Substitutions in a minibinder against a DUF4440 protein

The target is a DUF4440 domain-containing protein from Gammaproteobacteria. Its binding site combines a helix, a short stretch of strand and several loops, with a mix of hydrophobic and polar side chains. All structures and binding outcomes here are computed, not measured.

Target sequence: MKKLFNILAVIGFIATGAASSAMADDTDATVVLNTVNATWNDTFNSGDSNALAALYAEDATLSPGNGTVLEGREAIASLFKSFVDSGVHNHTIETINAYHQQDQIVQIGKWQAQGTNEQQEIITFGGVLMTVIEKNADGQWITQSHIWNMGQ

Starting minibinder, 81 residues: MTHEEAIRRIDEIIEAHPDEGKRFRELWEVEKARILELAKTKSEEYVLMYIKLQLPIAINAGGASDNQKEQLEELLEELRR

Predicted starting complex, target first:
Amino acid sequence: MKKLFNILAVIGFIATGAASSAMADDTDATVVLNTVNATWNDTFNSGDSNALAALYAEDATLSPGNGTVLEGREAIASLFKSFVDSGVHNHTIETINAYHQQDQIVQIGKWQAQGTNEQQEIITFGGVLMTVIEKNADGQWITQSHIWNMGQ
Amino acid sequence: MTHEEAIRRIDEIIEAHPDEGKRFRELWEVEKARILELAKTKSEEYVLMYIKLQLPIAINAGGASDNQKEQLEELLEELRR
């Protein structure tokens, strides 16, 4: 049926394979992280903790720096809702460094947020975070793991 | 409320349930030391905000028992006022 060729097909396969593999994922981690961080910050600052948890994988892990690990969106939503209820606002993330391989980006970032005391004074606090984000089959970058500390 | 009062209230919650929340008790000793260190250089308002951030962590991830969680939630609401 097709053996005839010749096979020029063979030559074509080799060339095609090499080129295709080389261009499989050329997305700049900085561009991805700018979008991911902006979405995260906007969602947290809106106070919608369920929407925030939806940015994480169903089996995502999170450690708030206390030596324990939360798993899954329900626990993640509950924790962030409690921070929102405590008056935490104006959350920002500044990427310090990123490590990108294929469908995974590891971010080291500086996070900052604010609270307001009884006299309407702004209290600023923050720390360092690490996130692992992974591109799913639909092409969306989803947070798989997140840990932070708080600085002085 | 002062940070010393908040610390005392948390200590009382732990002591009221001495056989519960062993992991929370261990984590609290570390956090208490950190709060006292912060109080040397940070404003009272900063230290109270730090406590308001640590209470949700203790409640959701810190090994507190159901009885301890109920009392911690009440304290957190007092701090939020």

The binder meets the site mainly through its third helix. Each mutant is made from the best design so far and compared with it, and only improvements carry forward. Substitutions are always in the binder.

A61F enlarges an alanine that rests against target L70 and hydrogen bonds through its backbone to target T68. The mutant is predicted to bind more weakly. The phenylalanine reaches target L70 and A75 but loses the hydrogen bond, perhaps because its bulk displaces the backbone.

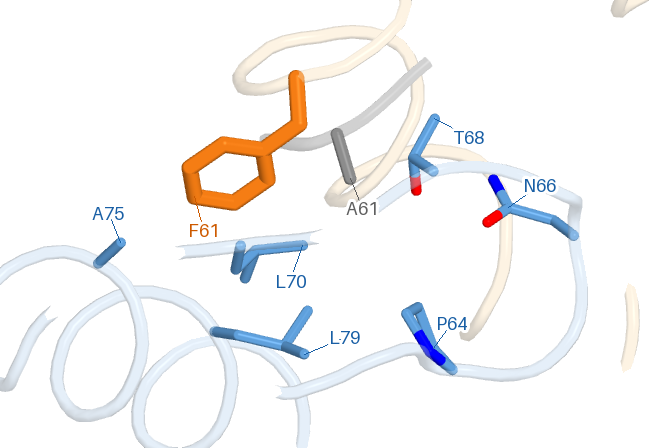
A61F near target T68, L70 and A75, with the old side chain gray, the new one orange and target residues blue. Throughout, dashed lines are the polar contacts of just the one model drawn; the discussion ignores those that don't recur across predictions.

P56I replaces a third-helix proline lying against target S82 and F83. It is predicted to be harmless. Isoleucine touches the same pair, so either nonpolar side chain seems to serve.

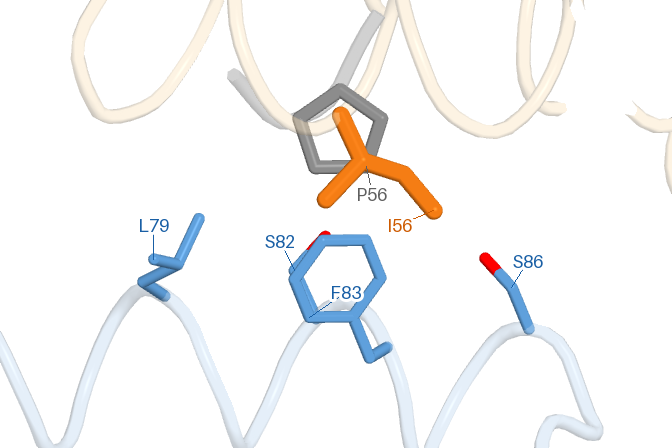
P56I beside target S82 and F83.

One turn along, N60H changes an asparagine that hydrogen bonds to target S78. This is expected to help, and it is kept. Histidine lies against target S78 and L79, suggesting that covering this part of the helix is worth more than the original bond.

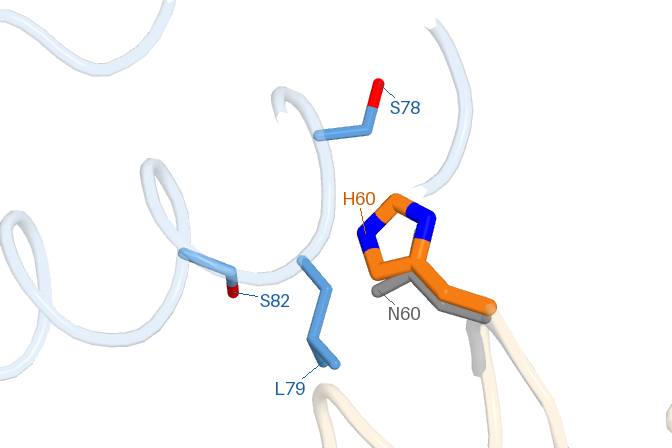
N60H with target S78, L79 and S82.

L53M swaps a leucine nestled among target F83, F125 and M150. Predicted binding is about the same, so leucine stays. Methionine meets the same hydrophobic partners, which probably explains the tie.

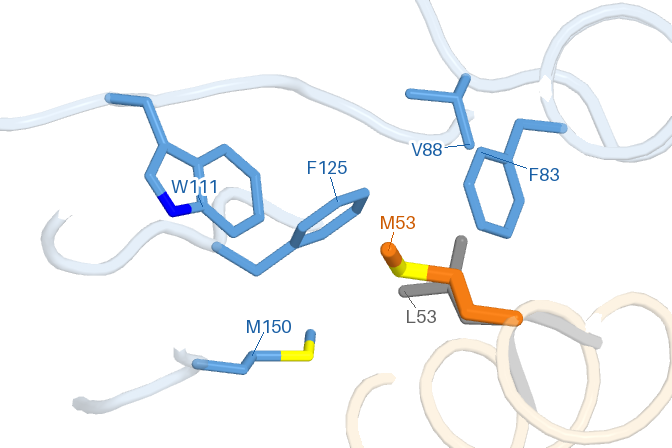
L53M among target F83, F125 and M150.

L38N and K52S come together. Binder L38, in the second helix, touches target Q152, while the backbone of binder K52 hydrogen bonds to target S86. The pair is computed to be strongly unfavorable. The asparagine finds no lasting partner and the serine only grazes S86. Either loss could be responsible.

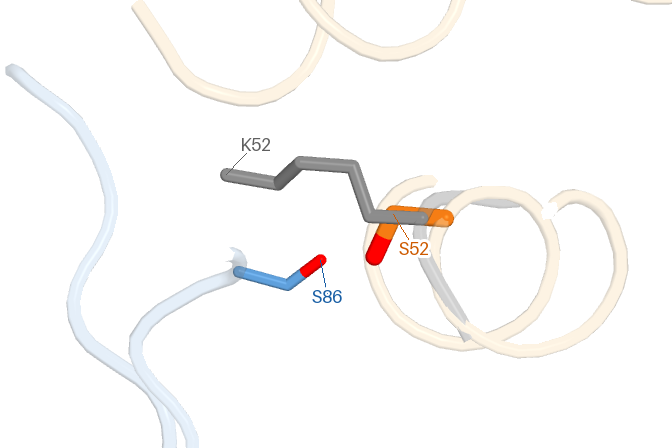
K52S beside target S86.

The next mutant combines I57V, at an isoleucine touching target P64, N66 and F83, with R81K, at the terminal arginine that brushes target E118. It is expected to be a weaker binder. Valine retains the same neighbors, and the lysine has no stable contact. The smaller valine may fill its space less well, though the two effects cannot be separated.

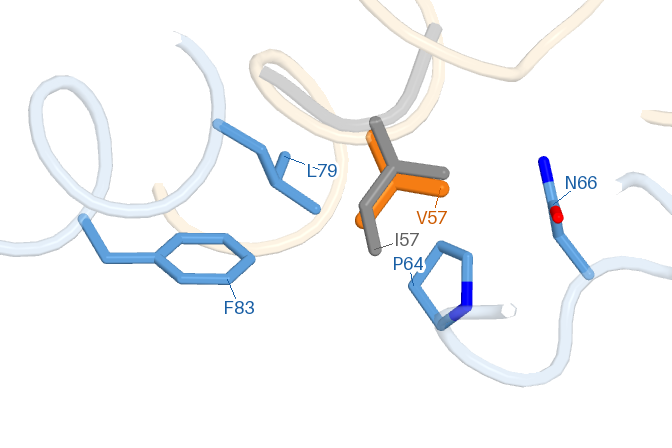
I57V with target P64, N66 and F83.

A61T returns to the alanine beside target T68 and L70. The substitution is computed to be neutral. Threonine adds contact with target P64 and hydrogen bonds to N66 and T68, but those gains may only repay the cost of taking its hydroxyl out of water.

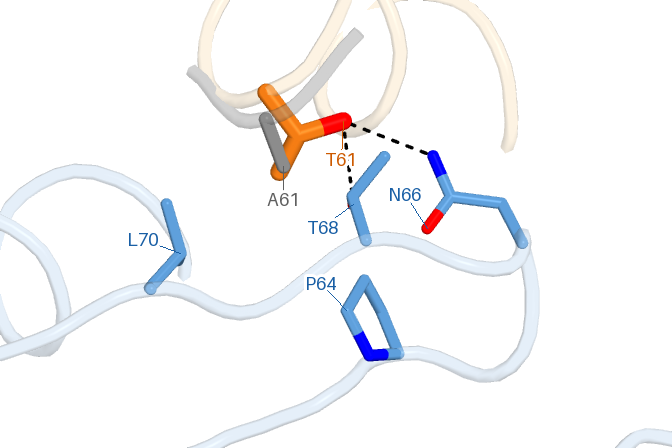
A61T with target P64, N66, T68 and L70.

Early in the third helix, E45S replaces a glutamate that touches target N117 and I123 and sits near target E121. The mutant is predicted to bind more tightly and becomes the best design so far. Serine hydrogen bonds to N117 and E121, and it probably also relieves repulsion between two negative charges.

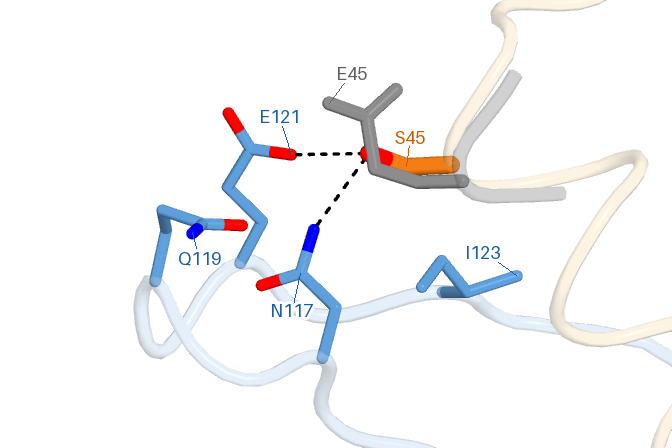
E45S near target N117, E121 and I123.

L53E puts an acid in place of the leucine, which now contacts target F125 and M150. This is expected to hurt badly. Glutamate keeps only the F125 contact, and burying a charge against a hydrophobic patch is likely costly.

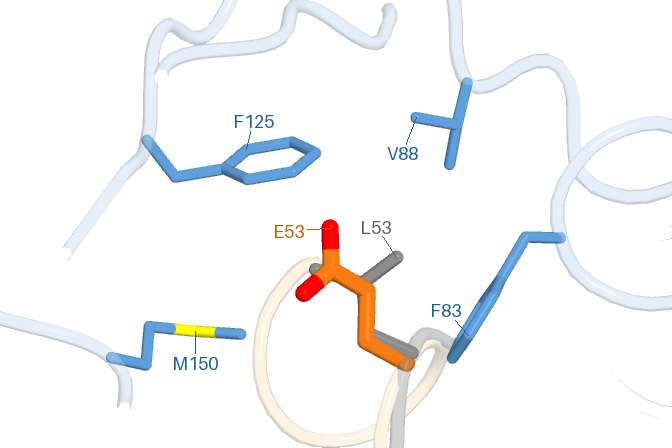
L53E facing target F83, F125 and M150.

In the fourth helix, L76Y alters a leucine that just skims target S82 and S86. Binding is predicted to be far weaker. Tyrosine hydrogen bonds to S86 and the S82 backbone, but binder R80 loses its own bond to that backbone, and binder P56 parts from target F83. The large ring may disrupt more than it adds.

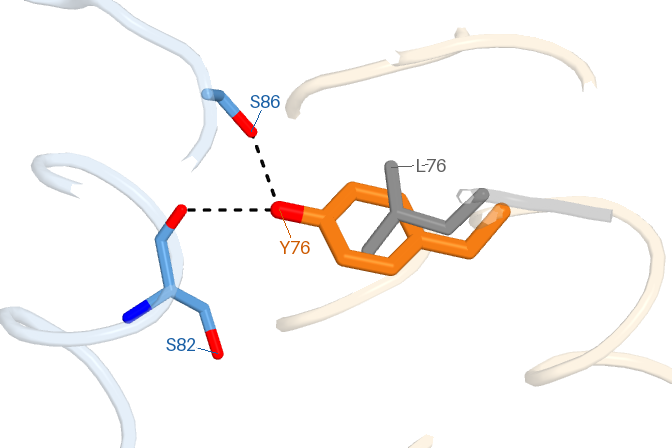
L76Y beside target S82 and S86.

Y46K is paired with A61T. The tyrosine leans on target I123, and the alanine contacts target P64, T68 and L70. Together they are predicted to be harmful. Lysine keeps I123 and bonds to the target T124 backbone, while threonine bonds to target N66. Since A61T alone made little difference earlier, losing the aromatic ring is the likelier cause.

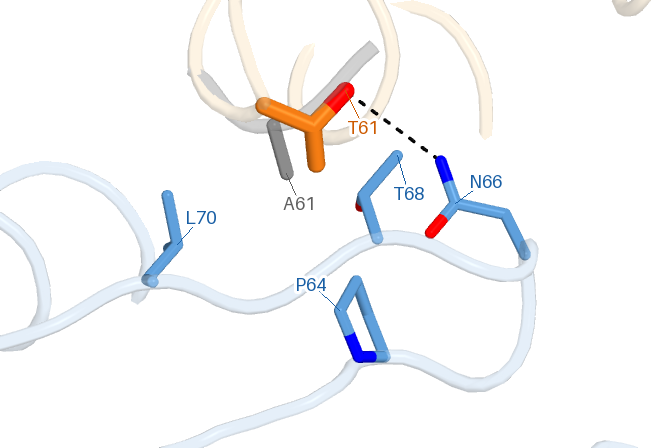
A61T, from the pairing with Y46K, near target P64, N66 and T68.

K42H and H60M change a loop lysine in glancing contact with target Q152 and the histidine on target S78 and L79. The mutant is expected to bind about equally well and is not adopted. Binder H42 makes no consistent contact, while methionine keeps S78 and L79 and extends to target L70 and A75. This fits the idea that position 60 mainly supplies packing.

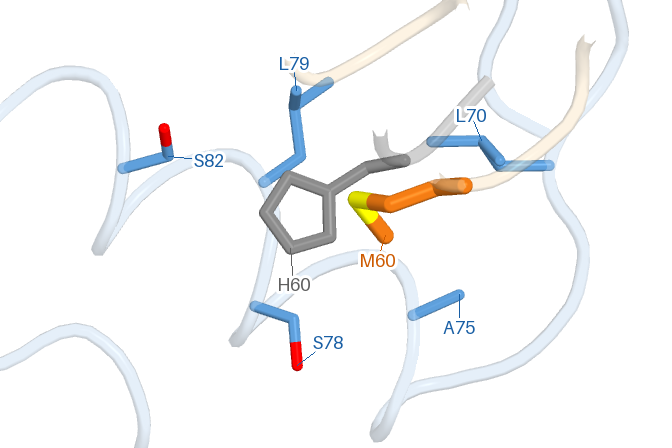
H60M with target L70, A75, S78 and L79.

Q54M and A61S replace a glutamine at the edge of target M150 and the alanine against target P64, T68 and L70. The combination is computed to be unfavorable. The methionine does not settle on the target, and the serine loses P64 and the backbone bond to T68. Those losses could matter, but neither substitution is tested alone.

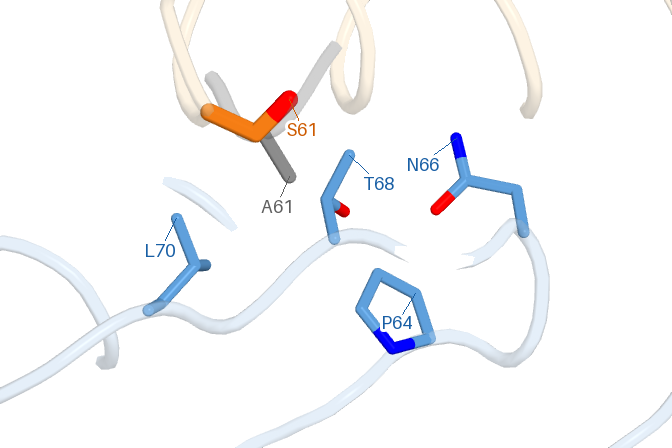
A61S near target P64, T68 and L70.

A61T is tried alone again, now with binder S45 present, at the alanine contacting target P64, T68 and L70. It is predicted to be harmless, and alanine remains. Threonine again hydrogen bonds to target N66, a gain perhaps offset by losing the backbone bond to T68.

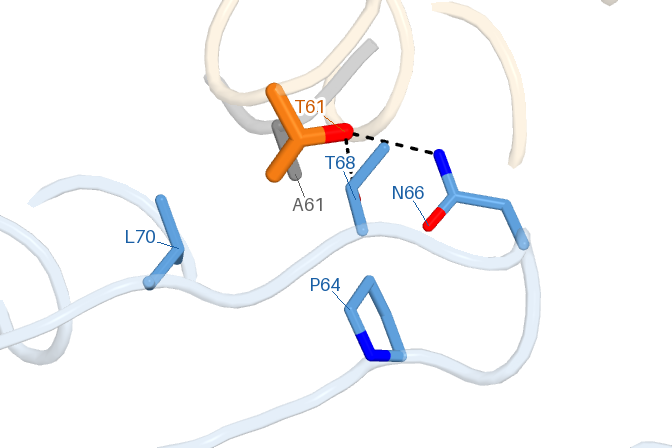
A61T beside target N66, T68 and L70.

I57E exchanges the isoleucine against target P64, N66 and F83 for glutamate. The result is expected to be a much weaker binder. Glutamate hydrogen bonds to target N66 and T68 and touches P64, L70 and L79, but leaves F83. The new bonds probably cannot pay for a charge in such nonpolar surroundings.

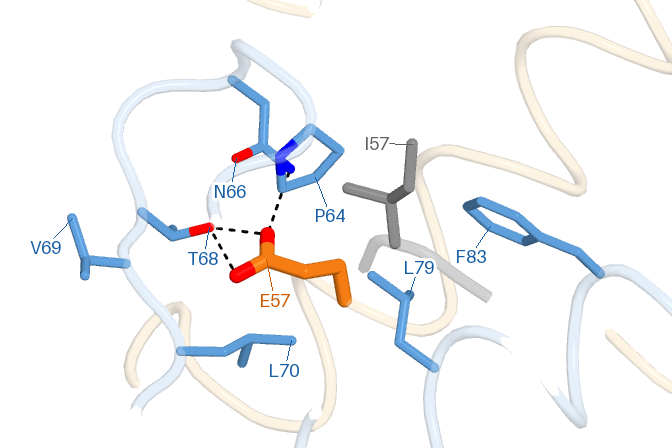
I57E among target P64, N66, T68, L79 and F83.

Y46R and L53F replace the tyrosine on target I123 and the leucine on target F125 and M150. They are expected to hurt. Arginine makes only faint contacts, whereas phenylalanine meets target F83, F125 and M150. Lost tyrosine packing, crowding by the new ring, or both could be at work.

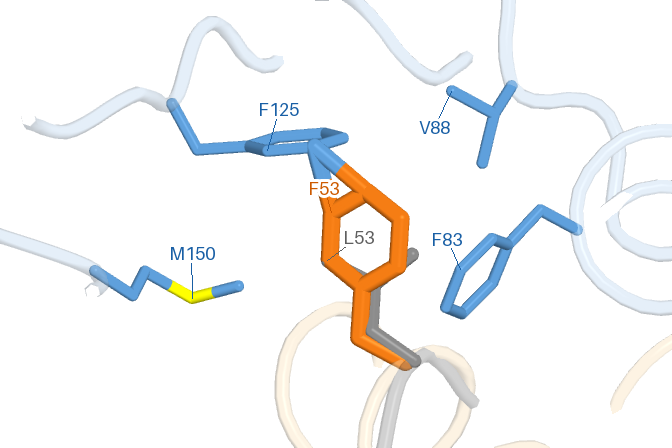
L53F with target F83, F125 and M150.

H60Y puts a larger ring where histidine covers target S78 and L79. It is predicted to be harmful. Tyrosine retains S78 but loses L79, suggesting that it fits this surface less well than histidine or methionine.

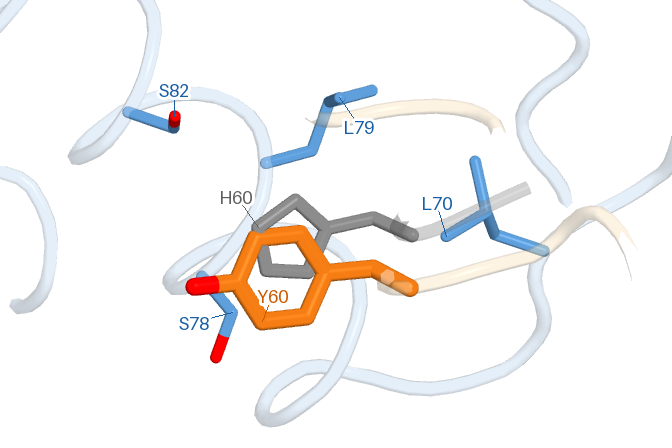
H60Y near target S78 and L79.

M49Q and L53M alter neighboring turns of the third helix, where methionine touches target G115, I123 and F125, and leucine touches target F125 and M150. This mutant is expected to be a stronger binder, and both substitutions carry forward. Glutamine preserves the old contacts and adds hydrogen bonds to the backbones of target S86 and T116, while binder M53 also reaches target V88. Because L53M alone was neutral earlier, glutamine is the likelier source of the gain.

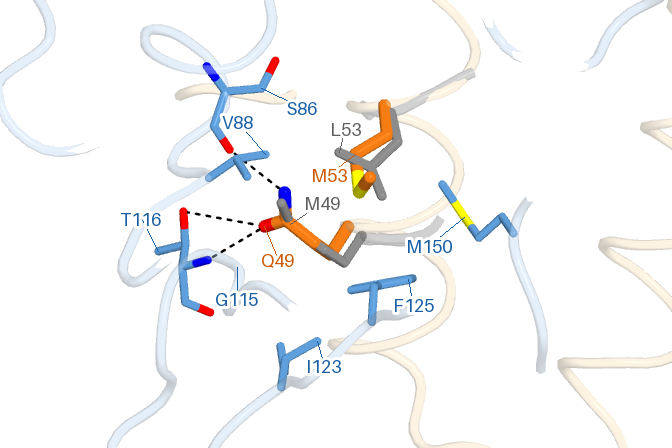
M49Q and L53M with target S86, V88, T116, F125 and M150.

Q49M restores methionine in place of the glutamine bonded to target S86 and T116, leaving binder M53 alone. The reversal is computed to be unfavorable. Methionine lies against target V88, G115 and F125 but cannot make those bonds. This isolates a benefit from glutamine, probably through its amide linking two stretches of target backbone.

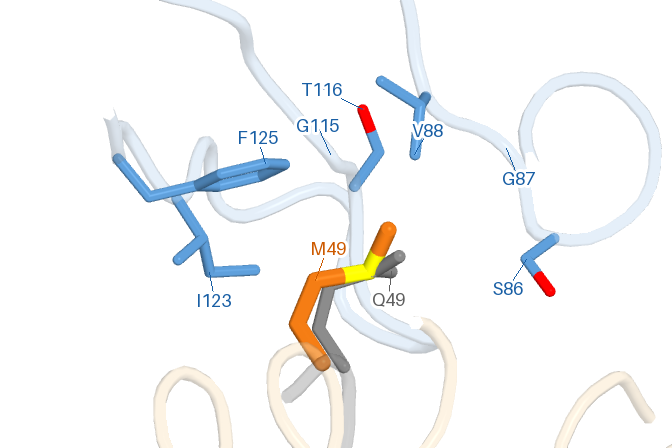
Q49M near target S86, V88, G115, T116 and F125.

The best design overall carries E45S, M49Q, L53M and N60H. It is predicted to bind far more tightly than the starting design, and its interface is modelled with confidence.

Final sequence: MTHEEAIRRIDEIIEAHPDEGKRFRELWEVEKARILELAKTKSESYVLQYIKMQLPIAIHAGGASDNQKEQLEELLEELRR

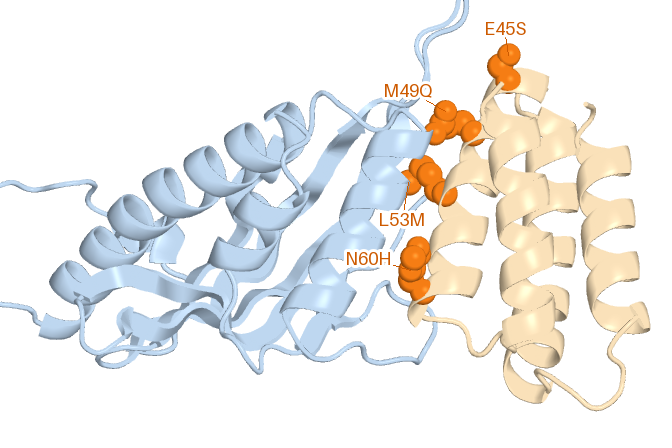
The final complex, with the target pale blue, the binder pale orange and the side chains of E45S, M49Q, L53M and N60H as orange spheres.

The predictions favor a binder helix with a hydrophobic center: leucine or methionine at position 53 against target F125 and M150, and isoleucine at 57 against target P64 and F83. Around these, they favor tyrosine at 46, proline or isoleucine at 56, histidine or possibly methionine at 60 to reach target L79, and a compact alanine or threonine at 61. Binder Y50 on target F125 and M150, and binder R80 on target S82 and S86, also support the modelled interface, though neither is varied.

Polar side chains are favored at particular spots: glutamine at binder position 49 to bond with the target backbone, and a small, uncharged serine at 45 beside target E121. The predictions argue against acids at binder positions 53 and 57, bulky aromatics at 61 and 76, tyrosine at 60, and making L38N and K52S together. New hydrogen bonds are expected to help most when they leave the hydrophobic packing intact.